# Substitutions in a minibinder against a Bacteroidota collagen-like protein

The target is a collagen-like protein from Bacteroidota.

Target sequence: MKTTTFYLIGALLMLLYSGCNTEGPIGPEGPQGPAGQNGQNATVFYSEWFSPSSWSGSSGDWYFDASAPDLTQDIVEQGVVLAYVWLAGDLYSATTVRPLPAFAVGANWDFLIHQYGSIEFTSDMSTQPLTSGNKFRFVAIPGTTPALKSASLKYKSEQELRNMTYQEVCKLFNIPE

Starting binder sequence: FSAEELFLIKVAKFLRQLAKAQESGSDELVEDLIALHRERLAKAARDAIERMERDARTGRPPR

Here is the predicted structure of the unmutated complex.
Amino acid sequence: MKTTTFYLIGALLMLLYSGCNTEGPIGPEGPQGPAGQNGQNATVFYSEWFSPSSWSGSSGDWYFDASAPDLTQDIVEQGVVLAYVWLAGDLYSATTVRPLPAFAVGANWDFLIHQYGSIEFTSDMSTQPLTSGNKFRFVAIPGTTPALKSASLKYKSEQELRNMTYQEVCKLFNIPE
Amino acid sequence: FSAEELFLIKVAKFLRQLAKAQESGSDELVEDLIALHRERLAKAARDAIERMERDARTGRPPR
């Protein structure tokens, strides 16, 4: 083992933890897919199923950003954001909906909110993921939603919501699948 | 990719996402992002170090 490689890894970690912000974007940010239209009901907000028009990034870090006006500071910090993916190459079923984060189609799929009003979906596939064949959706649950307030009877915590299946979430909040 | 290359890819992802969060002006989102990546990067670094140590024990030159 070469000590030079060891020092490079250690030095890089120290730079990250020291909070240096000297560089601009590492990869190009390509055009993003259409913003999910948020269907609203009395208690929650949800997007339609949508696909990216293109993926940005490169092998190991593919991403796209979508407009998500309902992901306000209050919802992100006080409520619950759930995200889902439906992947064309999924081995278990062409209709399987997976909550994010998920491992499927040989890769990890996840989401992140780096700005209020926007949501980023990611994949660590070695090759670029499909665009129209992969569908994404999010559900935004405000902290004042009656189901969260009544969680002492049926859904007692944010964690219980995150452990529910997609079908259970849709039933609970009357979201069309 | 080698373990070292995978670690560097994860660092690049973190830096990209950190830059976006810093541009947003939200300290809360920046803190959330750092917390998310700290454990992921630490694991990736450990995996890279373990691979290098295993290669050294077998006498295999690094690529």

All structures and binding effects described here are computed, not measured.

## Candidate 1

The binder's Lys13, in helix 1, rests against target Asp61 and Thr122. How does changing lysine 13 to asparagine affect affinity relative to the parent (the best design so far, here the starting binder)?

Prediction: It falls short of the parent, which stays in place until a candidate beats it. No reliable pose emerges. Asparagine is probably too short to preserve lysine's contacts.

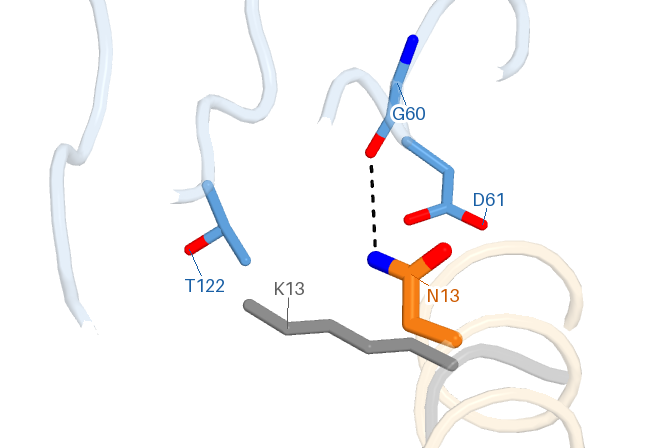
Lysine 13 to asparagine, with the old side chain gray, the new one orange, and target Gly60, Asp61 and Thr122 blue. Here and below, any dashes link polar atoms that lie close in one sampled model; the description keeps to bonds found in a majority of the models.

## Candidate 2

Imagine changing only arginine 38 to serine, where the binder's helix 2 meets target Tyr17. How would affinity compare?

Prediction: Much lower affinity, with no dependable placement of the binder. Arginine can lie along an aromatic ring, a contact that little serine likely cannot replace.

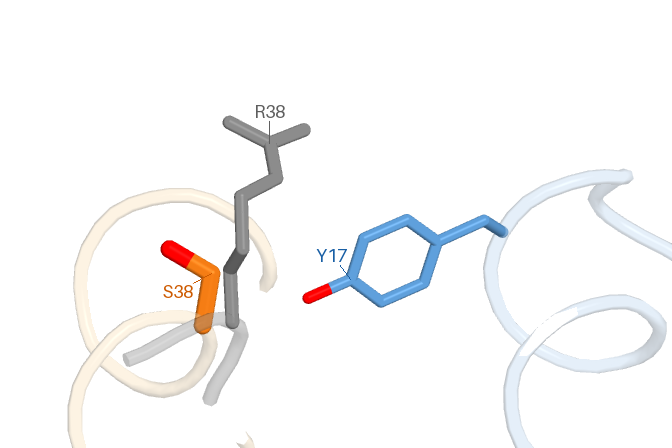
Arginine 38 to serine, overlaid on the parent's pose beside target Tyr17.

## Candidate 3

Binder Leu15 has no lasting target contact, Gln22 grazes target Asn21, and the loop residue Ser26 lies against target Tyr116 and hydrogen-bonds to it. What follows from changing leucine 15 to glutamine, glutamine 22 to glutamate and serine 26 to valine?

Prediction: Greatly reduced binding and an uncertain pose. Valine lacks serine's hydroxyl, which may matter, but the substitutions cannot be judged separately.

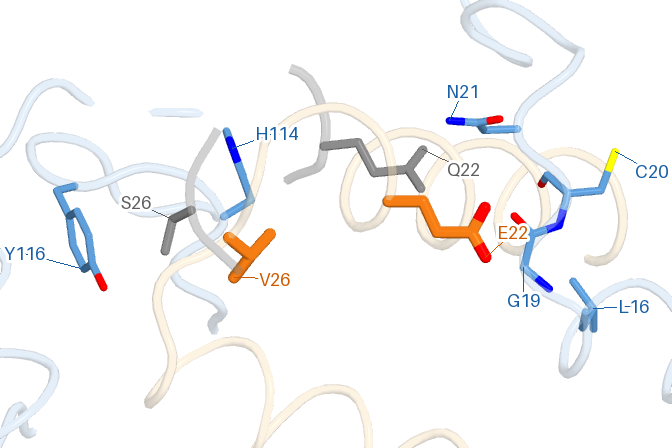
Serine 26 to valine and glutamine 22 to glutamate, overlaid near target Asn21 and Tyr116.

## Candidate 4

Binder Lys20 forms salt bridges with target Asp65 and Glu120 and leans on His114. How does changing lysine 20 to serine compare with the parent?

Prediction: It falls far short, and its position is unresolved. Serine has neither the charge nor the reach that this acidic patch seems to need.

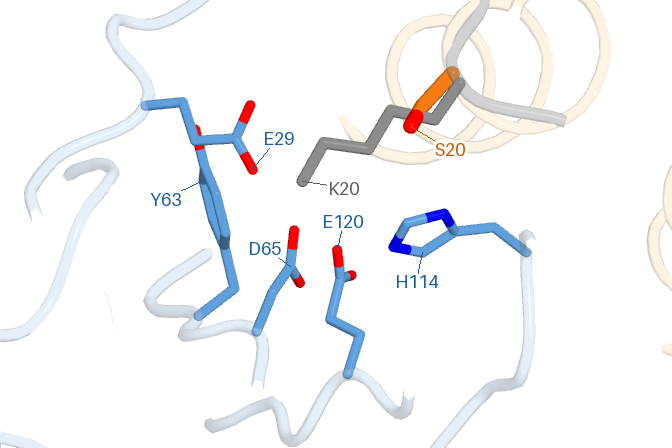
Lysine 20 to serine, overlaid near target Asp65, His114 and Glu120.

## Candidate 5

Binder Glu28, in helix 2, lies against target Glu77. If the only substitution is glutamate 28 to valine, what happens to affinity?

Prediction: Higher affinity, and this candidate becomes the parent. Val28 still touches target Glu77, and the binder shifts its pose. Removing a negative charge beside another probably relieves repulsion while preserving contact.

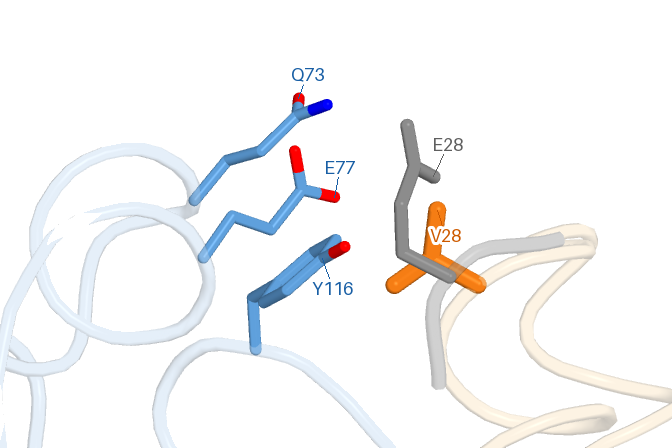
Glutamate 28 to valine, with target Gln73, Glu77 and Tyr116.

## Candidate 6

Binder Ser26 sits against target Tyr116, sharing a hydrogen bond. What does changing serine 26 to threonine do to binding?

Prediction: Sharply reduced binding, without a trustworthy pose. Threonine keeps the hydroxyl, so that group alone appears insufficient. Like the valine in candidate 3, it branches close to the backbone and may crowd the loop.

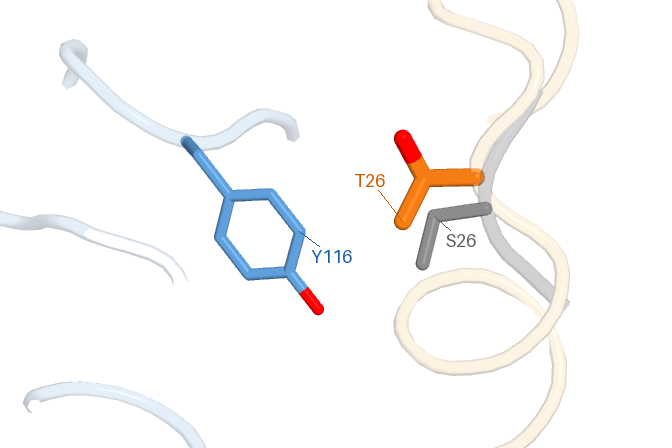
Serine 26 to threonine, beside target Tyr116.

## Candidate 7

Binder Asp32, close to target Glu77 in the starting design, has no persistent target contact in the parent. How does changing aspartate 32 to asparagine fare?

Prediction: It falls well below the parent and cannot be placed reliably. The contacts do not explain so large a loss.

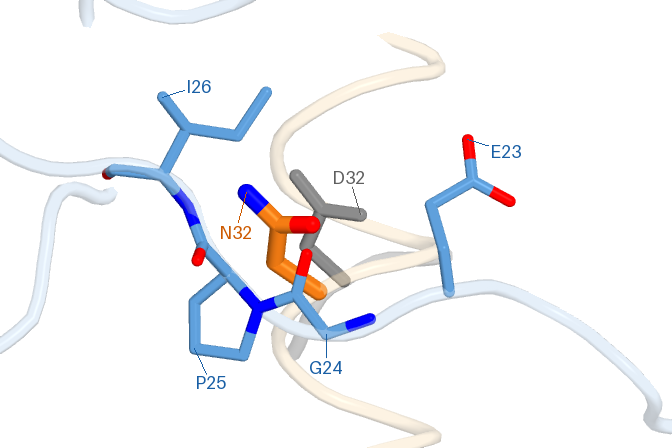
Aspartate 32 to asparagine, overlaid near target Glu23, Gly24, Pro25 and Ile26.

## Candidate 8

Suppose the binder changes glutamate 39 to arginine, at a helix 2 position with no regular partner on the target. How would affinity compare?

Prediction: Far lower affinity. Arg39 finds no partner either, yet the pose moves. The charge reversal might act indirectly, but direct contacts offer no explanation.

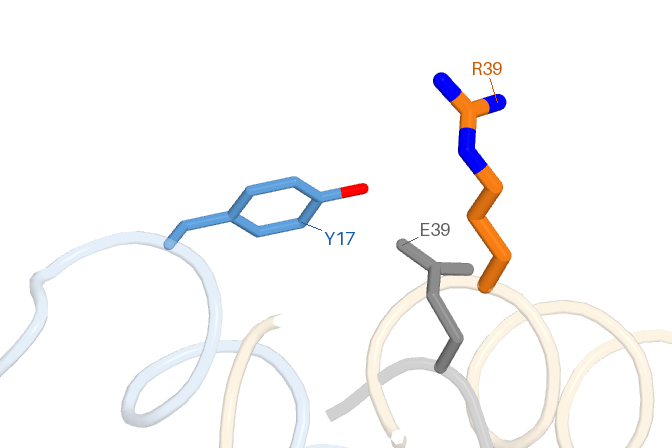
Glutamate 39 to arginine, with target Tyr17.

## Candidate 9

Binder Leu33, in helix 2, meets Leu112 on a target strand. What is the binding consequence of changing leucine 33 to valine?

Prediction: Enhanced binding, so Val33 joins Val28 in the parent. The contact with target Leu112 remains. A smaller hydrophobic side chain may let the helix settle more comfortably against the strand.

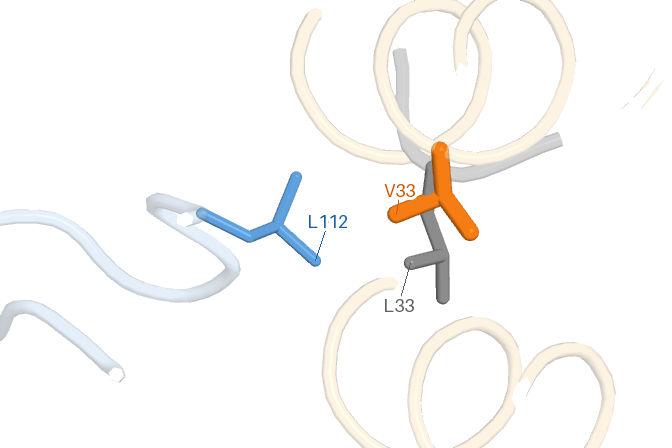
Leucine 33 to valine, beside target Leu112.

## Candidate 10

Pro62, in the binder's tail, touches target Lys2. How does changing proline 62 to arginine compare with the parent?

Prediction: It matches the parent closely and is not carried forward. Arg62 only brushes target Lys2, suggesting that this contact contributes little.

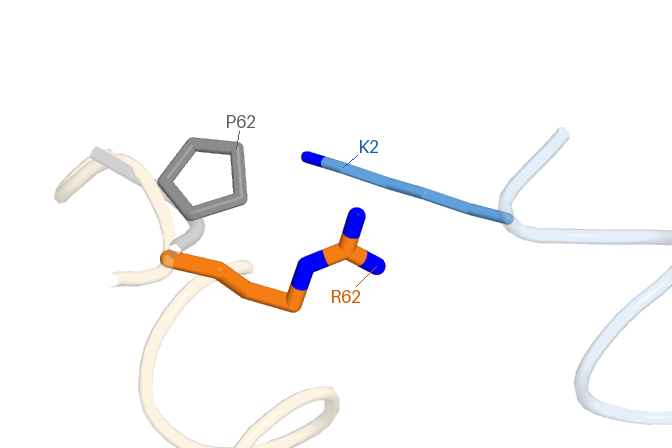
Proline 62 to arginine, beside target Lys2.

## Candidate 11

Binder Lys13 contacts target Asp61 and now hydrogen-bonds to Thr122. Binder Gln22 skims target Asn21, Thr22 and Glu23, while Val33 meets target Leu112. How would affinity respond to changing lysine 13 to arginine, glutamine 22 to isoleucine and valine 33 to isoleucine?

Prediction: Much lower affinity, with the pose left uncertain. Extra bulk at binder position 13 or 33 could disturb the fit, though no single substitution can be blamed.

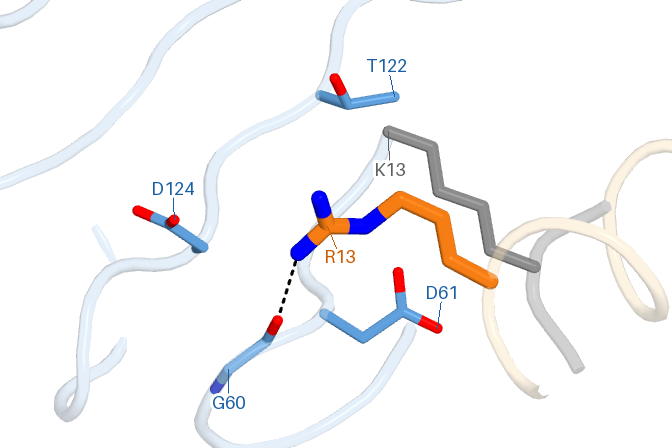
Lysine 13 to arginine, with target Gly60, Asp61, Thr122 and Asp124.

## Candidate 12

Binder Leu29 nestles against the target loop formed by Ile113, His114, Gln115 and Tyr116. What does changing leucine 29 to lysine mean for binding?

Prediction: Greatly reduced binding, and no convincing arrangement of the complex. Lysine likely loses leucine's snug fit and puts a charge where water has limited access.

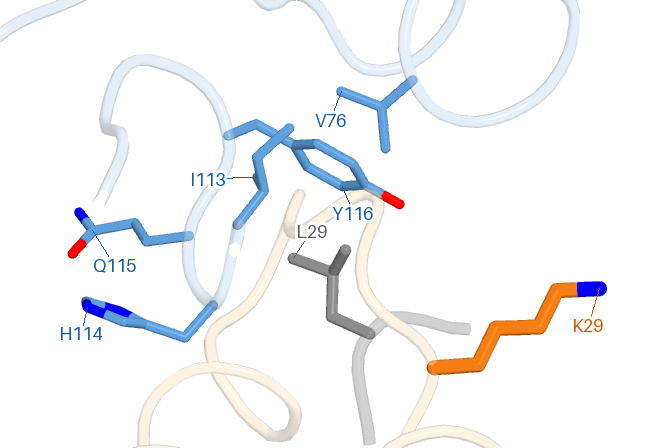
Leucine 29 to lysine, overlaid near target Val76 and Ile113 through Tyr116.

## Candidate 13

Binder Phe7 lies against target Ile9 and Leu12, Lys13 against target Asp61 and Thr122, and Val28 against target Glu77. How does a candidate fare with phenylalanine 7 to tyrosine, lysine 13 to asparagine and valine 28 to lysine?

Prediction: It falls far short of the parent, with no reliable pose. Asn13 is unfavorable alone in candidate 1 and probably contributes. A hydroxyl facing hydrophobic residues, or the loss of Val28, may add to the cost.

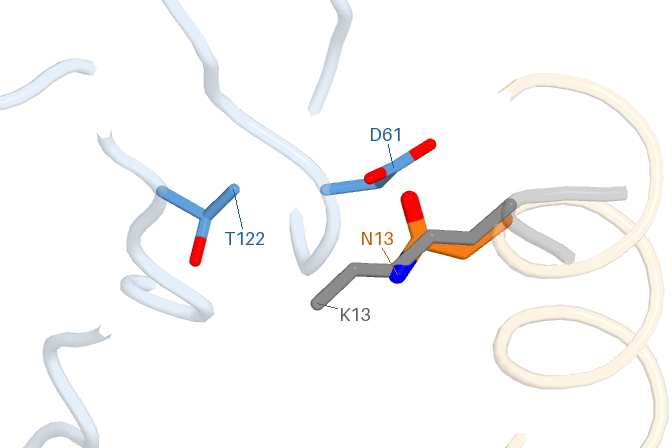
Lysine 13 to asparagine, with target Asp61 and Thr122.

## Candidate 14

Binder Arg16 forms salt bridges with target Asp61 and Glu120 and rests on Tyr63. Imagine changing arginine 16 to tryptophan: how would affinity compare?

Prediction: Far lower affinity, and the binder's placement is doubtful. Tryptophan cannot form either salt bridge, and its rigid rings may fit poorly here.

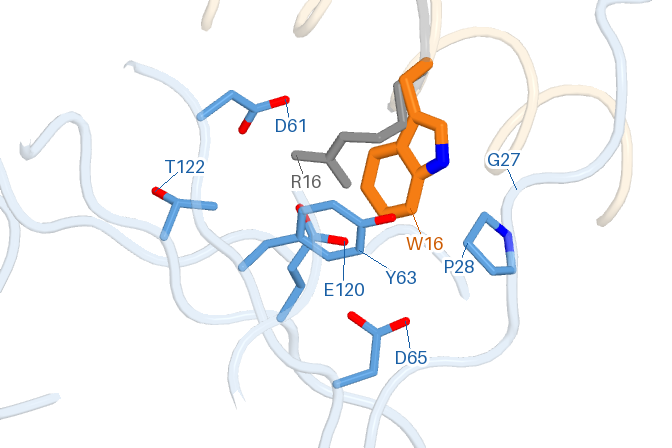
Arginine 16 to tryptophan, overlaid near target Asp61, Tyr63 and Glu120.

## Candidate 15

Binder Ile49, in helix 2, makes glancing contact with target Phe6. What is the effect of changing isoleucine 49 to phenylalanine?

Prediction: Strongly reduced binding, without a well-defined pose. The larger ring may not fit beside the target helix, although so faint an original contact hardly explains the loss.

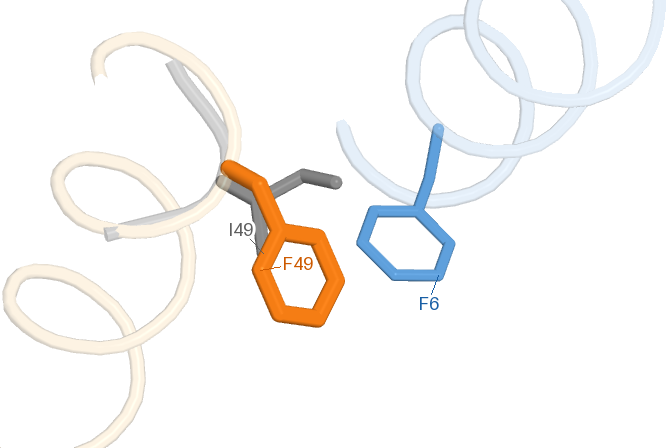
Isoleucine 49 to phenylalanine, overlaid near target Phe6.

## Candidate 16

Binder Pro62 rests against target Lys2. How does changing proline 62 to glutamine compare with the parent?

Prediction: It is a close match, and the parent keeps proline. Gln62 only grazes target Lys2, as arginine does, again suggesting a tolerant position.

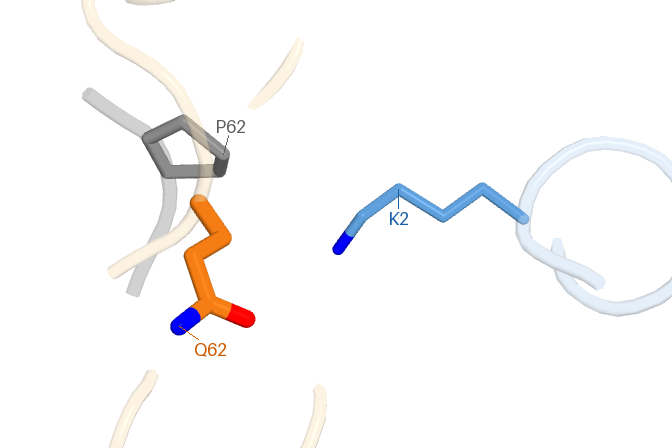
Proline 62 to glutamine, beside target Lys2.

## Candidate 17

Binder Lys13 contacts target Asp61 and Thr122, Ser24 touches target Gln115, and Pro62 touches target Lys2. How would affinity compare after changing lysine 13 to arginine, serine 24 to alanine and proline 62 to arginine?

Prediction: Lower affinity, in a shifted pose. Arg13 gains salt bridges with target Asp61 and Glu120 and contact with Tyr63, but loses the hydrogen bond to Thr122. Ala24 has no stable contact, and Arg62 skims target Met1 and Lys2.

Elsewhere, binder Lys10, Gln17 and Ser26 gain contacts with target Asp61, His114 and Glu77, respectively. However, binder Ile9 leaves target Gly60, and Arg16 loses its salt bridge to target Asp61 and its contact with Tyr63. Arg13 may be taking over its neighbor's partners, though the substitutions act together here.

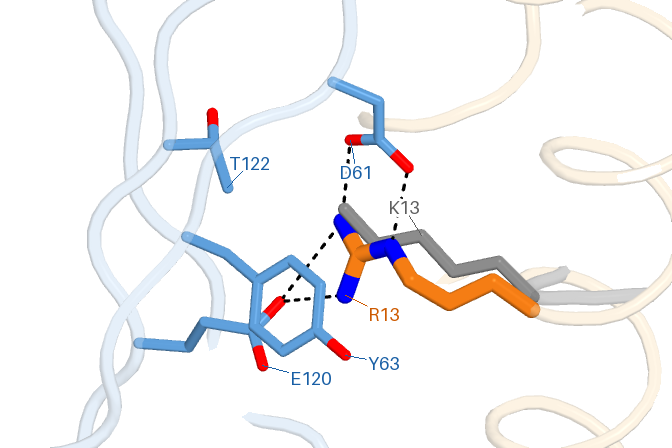
Lysine 13 to arginine, with the parent overlaid on the new pose near target Asp61, Tyr63, Glu120 and Thr122.

## Candidate 18

Binder Ile9 touches target Gly60, while binder Ala12 and Arg51 have no consistent target contacts. What follows from changing isoleucine 9 to valine, alanine 12 to glycine and arginine 51 to glutamate?

Prediction: Enhanced binding, and all three substitutions enter the parent. Val9 still meets target Gly60, while Gly12 and Glu51 gain no steady partners. Smaller residues may ease helix 1 toward the target loop, but the contacts do not reveal which substitution helps.

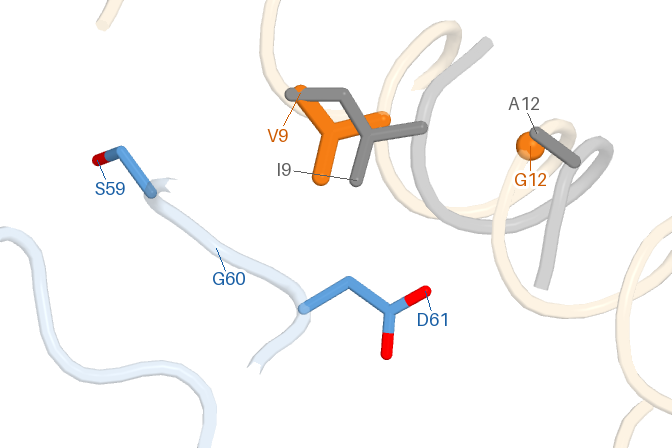
Isoleucine 9 to valine and alanine 12 to glycine, with target Ser59, Gly60 and Asp61.

## Candidate 19

In this parent, Lys20 forms a salt bridge with target Asp65 and touches His114, Ser24 meets target Gln115, and Ile49 lies against target Ile9. How does a candidate fare with lysine 20 to leucine, serine 24 to tyrosine and isoleucine 49 to tryptophan?

Prediction: It falls far below the parent, with its pose unresolved. Losing the charge at position 20 and adding a ring at 49 echo candidates 4 and 15, but each substitution's share is unknown.

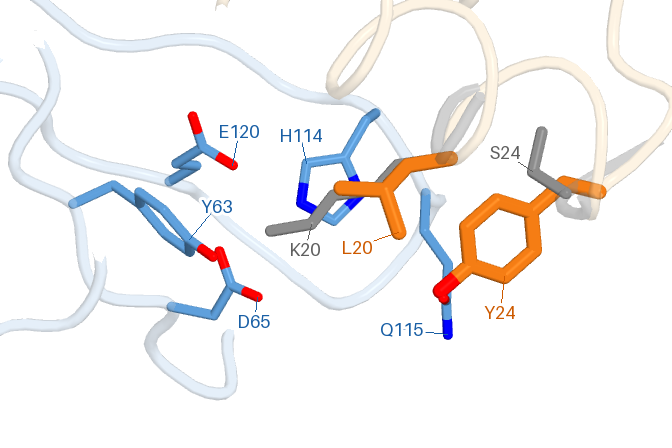
Serine 24 to tyrosine and lysine 20 to leucine, overlaid near target Asp65, His114 and Gln115.

## What the target wants from a binder

Candidate 18 is the best design overall, with a confidently modelled interface and much better predicted binding than the start. It carries Val9, Gly12, Val28, Val33 and Glu51.

Final binder sequence: FSAEELFLVKVGKFLRQLAKAQESGSDVLVEDVIALHRERLAKAARDAIEEMERDARTGRPPR

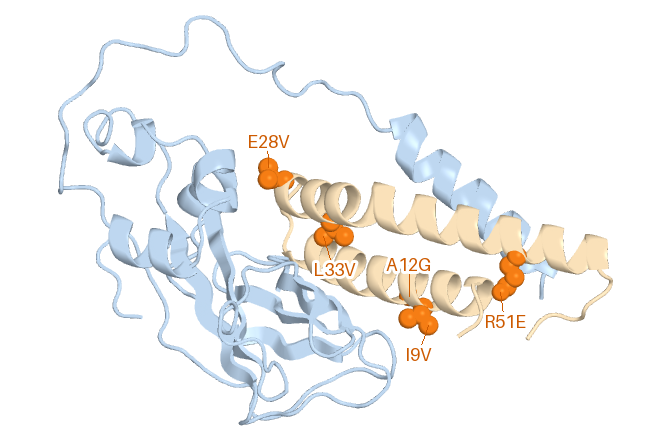
The whole final complex, with the target pale blue, the binder pale orange and side chains that differ from the start as orange spheres.

The predictions favor long, positive side chains on helix 1, facing the target's acidic surface. Binder Arg16 pairs with target Asp61 and Glu120, Lys20 pairs with target Asp65, and Lys13 hydrogen-bonds to target Thr122. Around the target stretch from Leu112 to Tyr116, they favor a small serine at binder position 26, leucine at 29 and a compact valine at 33. Opposite target Glu77, uncharged Val28 is preferred to glutamate.

Along the target's N-terminal helix, the predictions favor keeping the long Arg38 against target Tyr17 and the aliphatic Ile49 against target Ile9. Binder Phe7, Phe14, Leu41 and Met52 add hydrophobic contact there, though none is tested alone. Binder position 62 appears tolerant.

The predictions argue against shortening or neutralizing the binder's basic contact residues, branching at 26, a positive charge at 29 and aromatic bulk at 49. They also favor retaining binder Asp32 and Glu39, even though neither holds a steady contact with the target.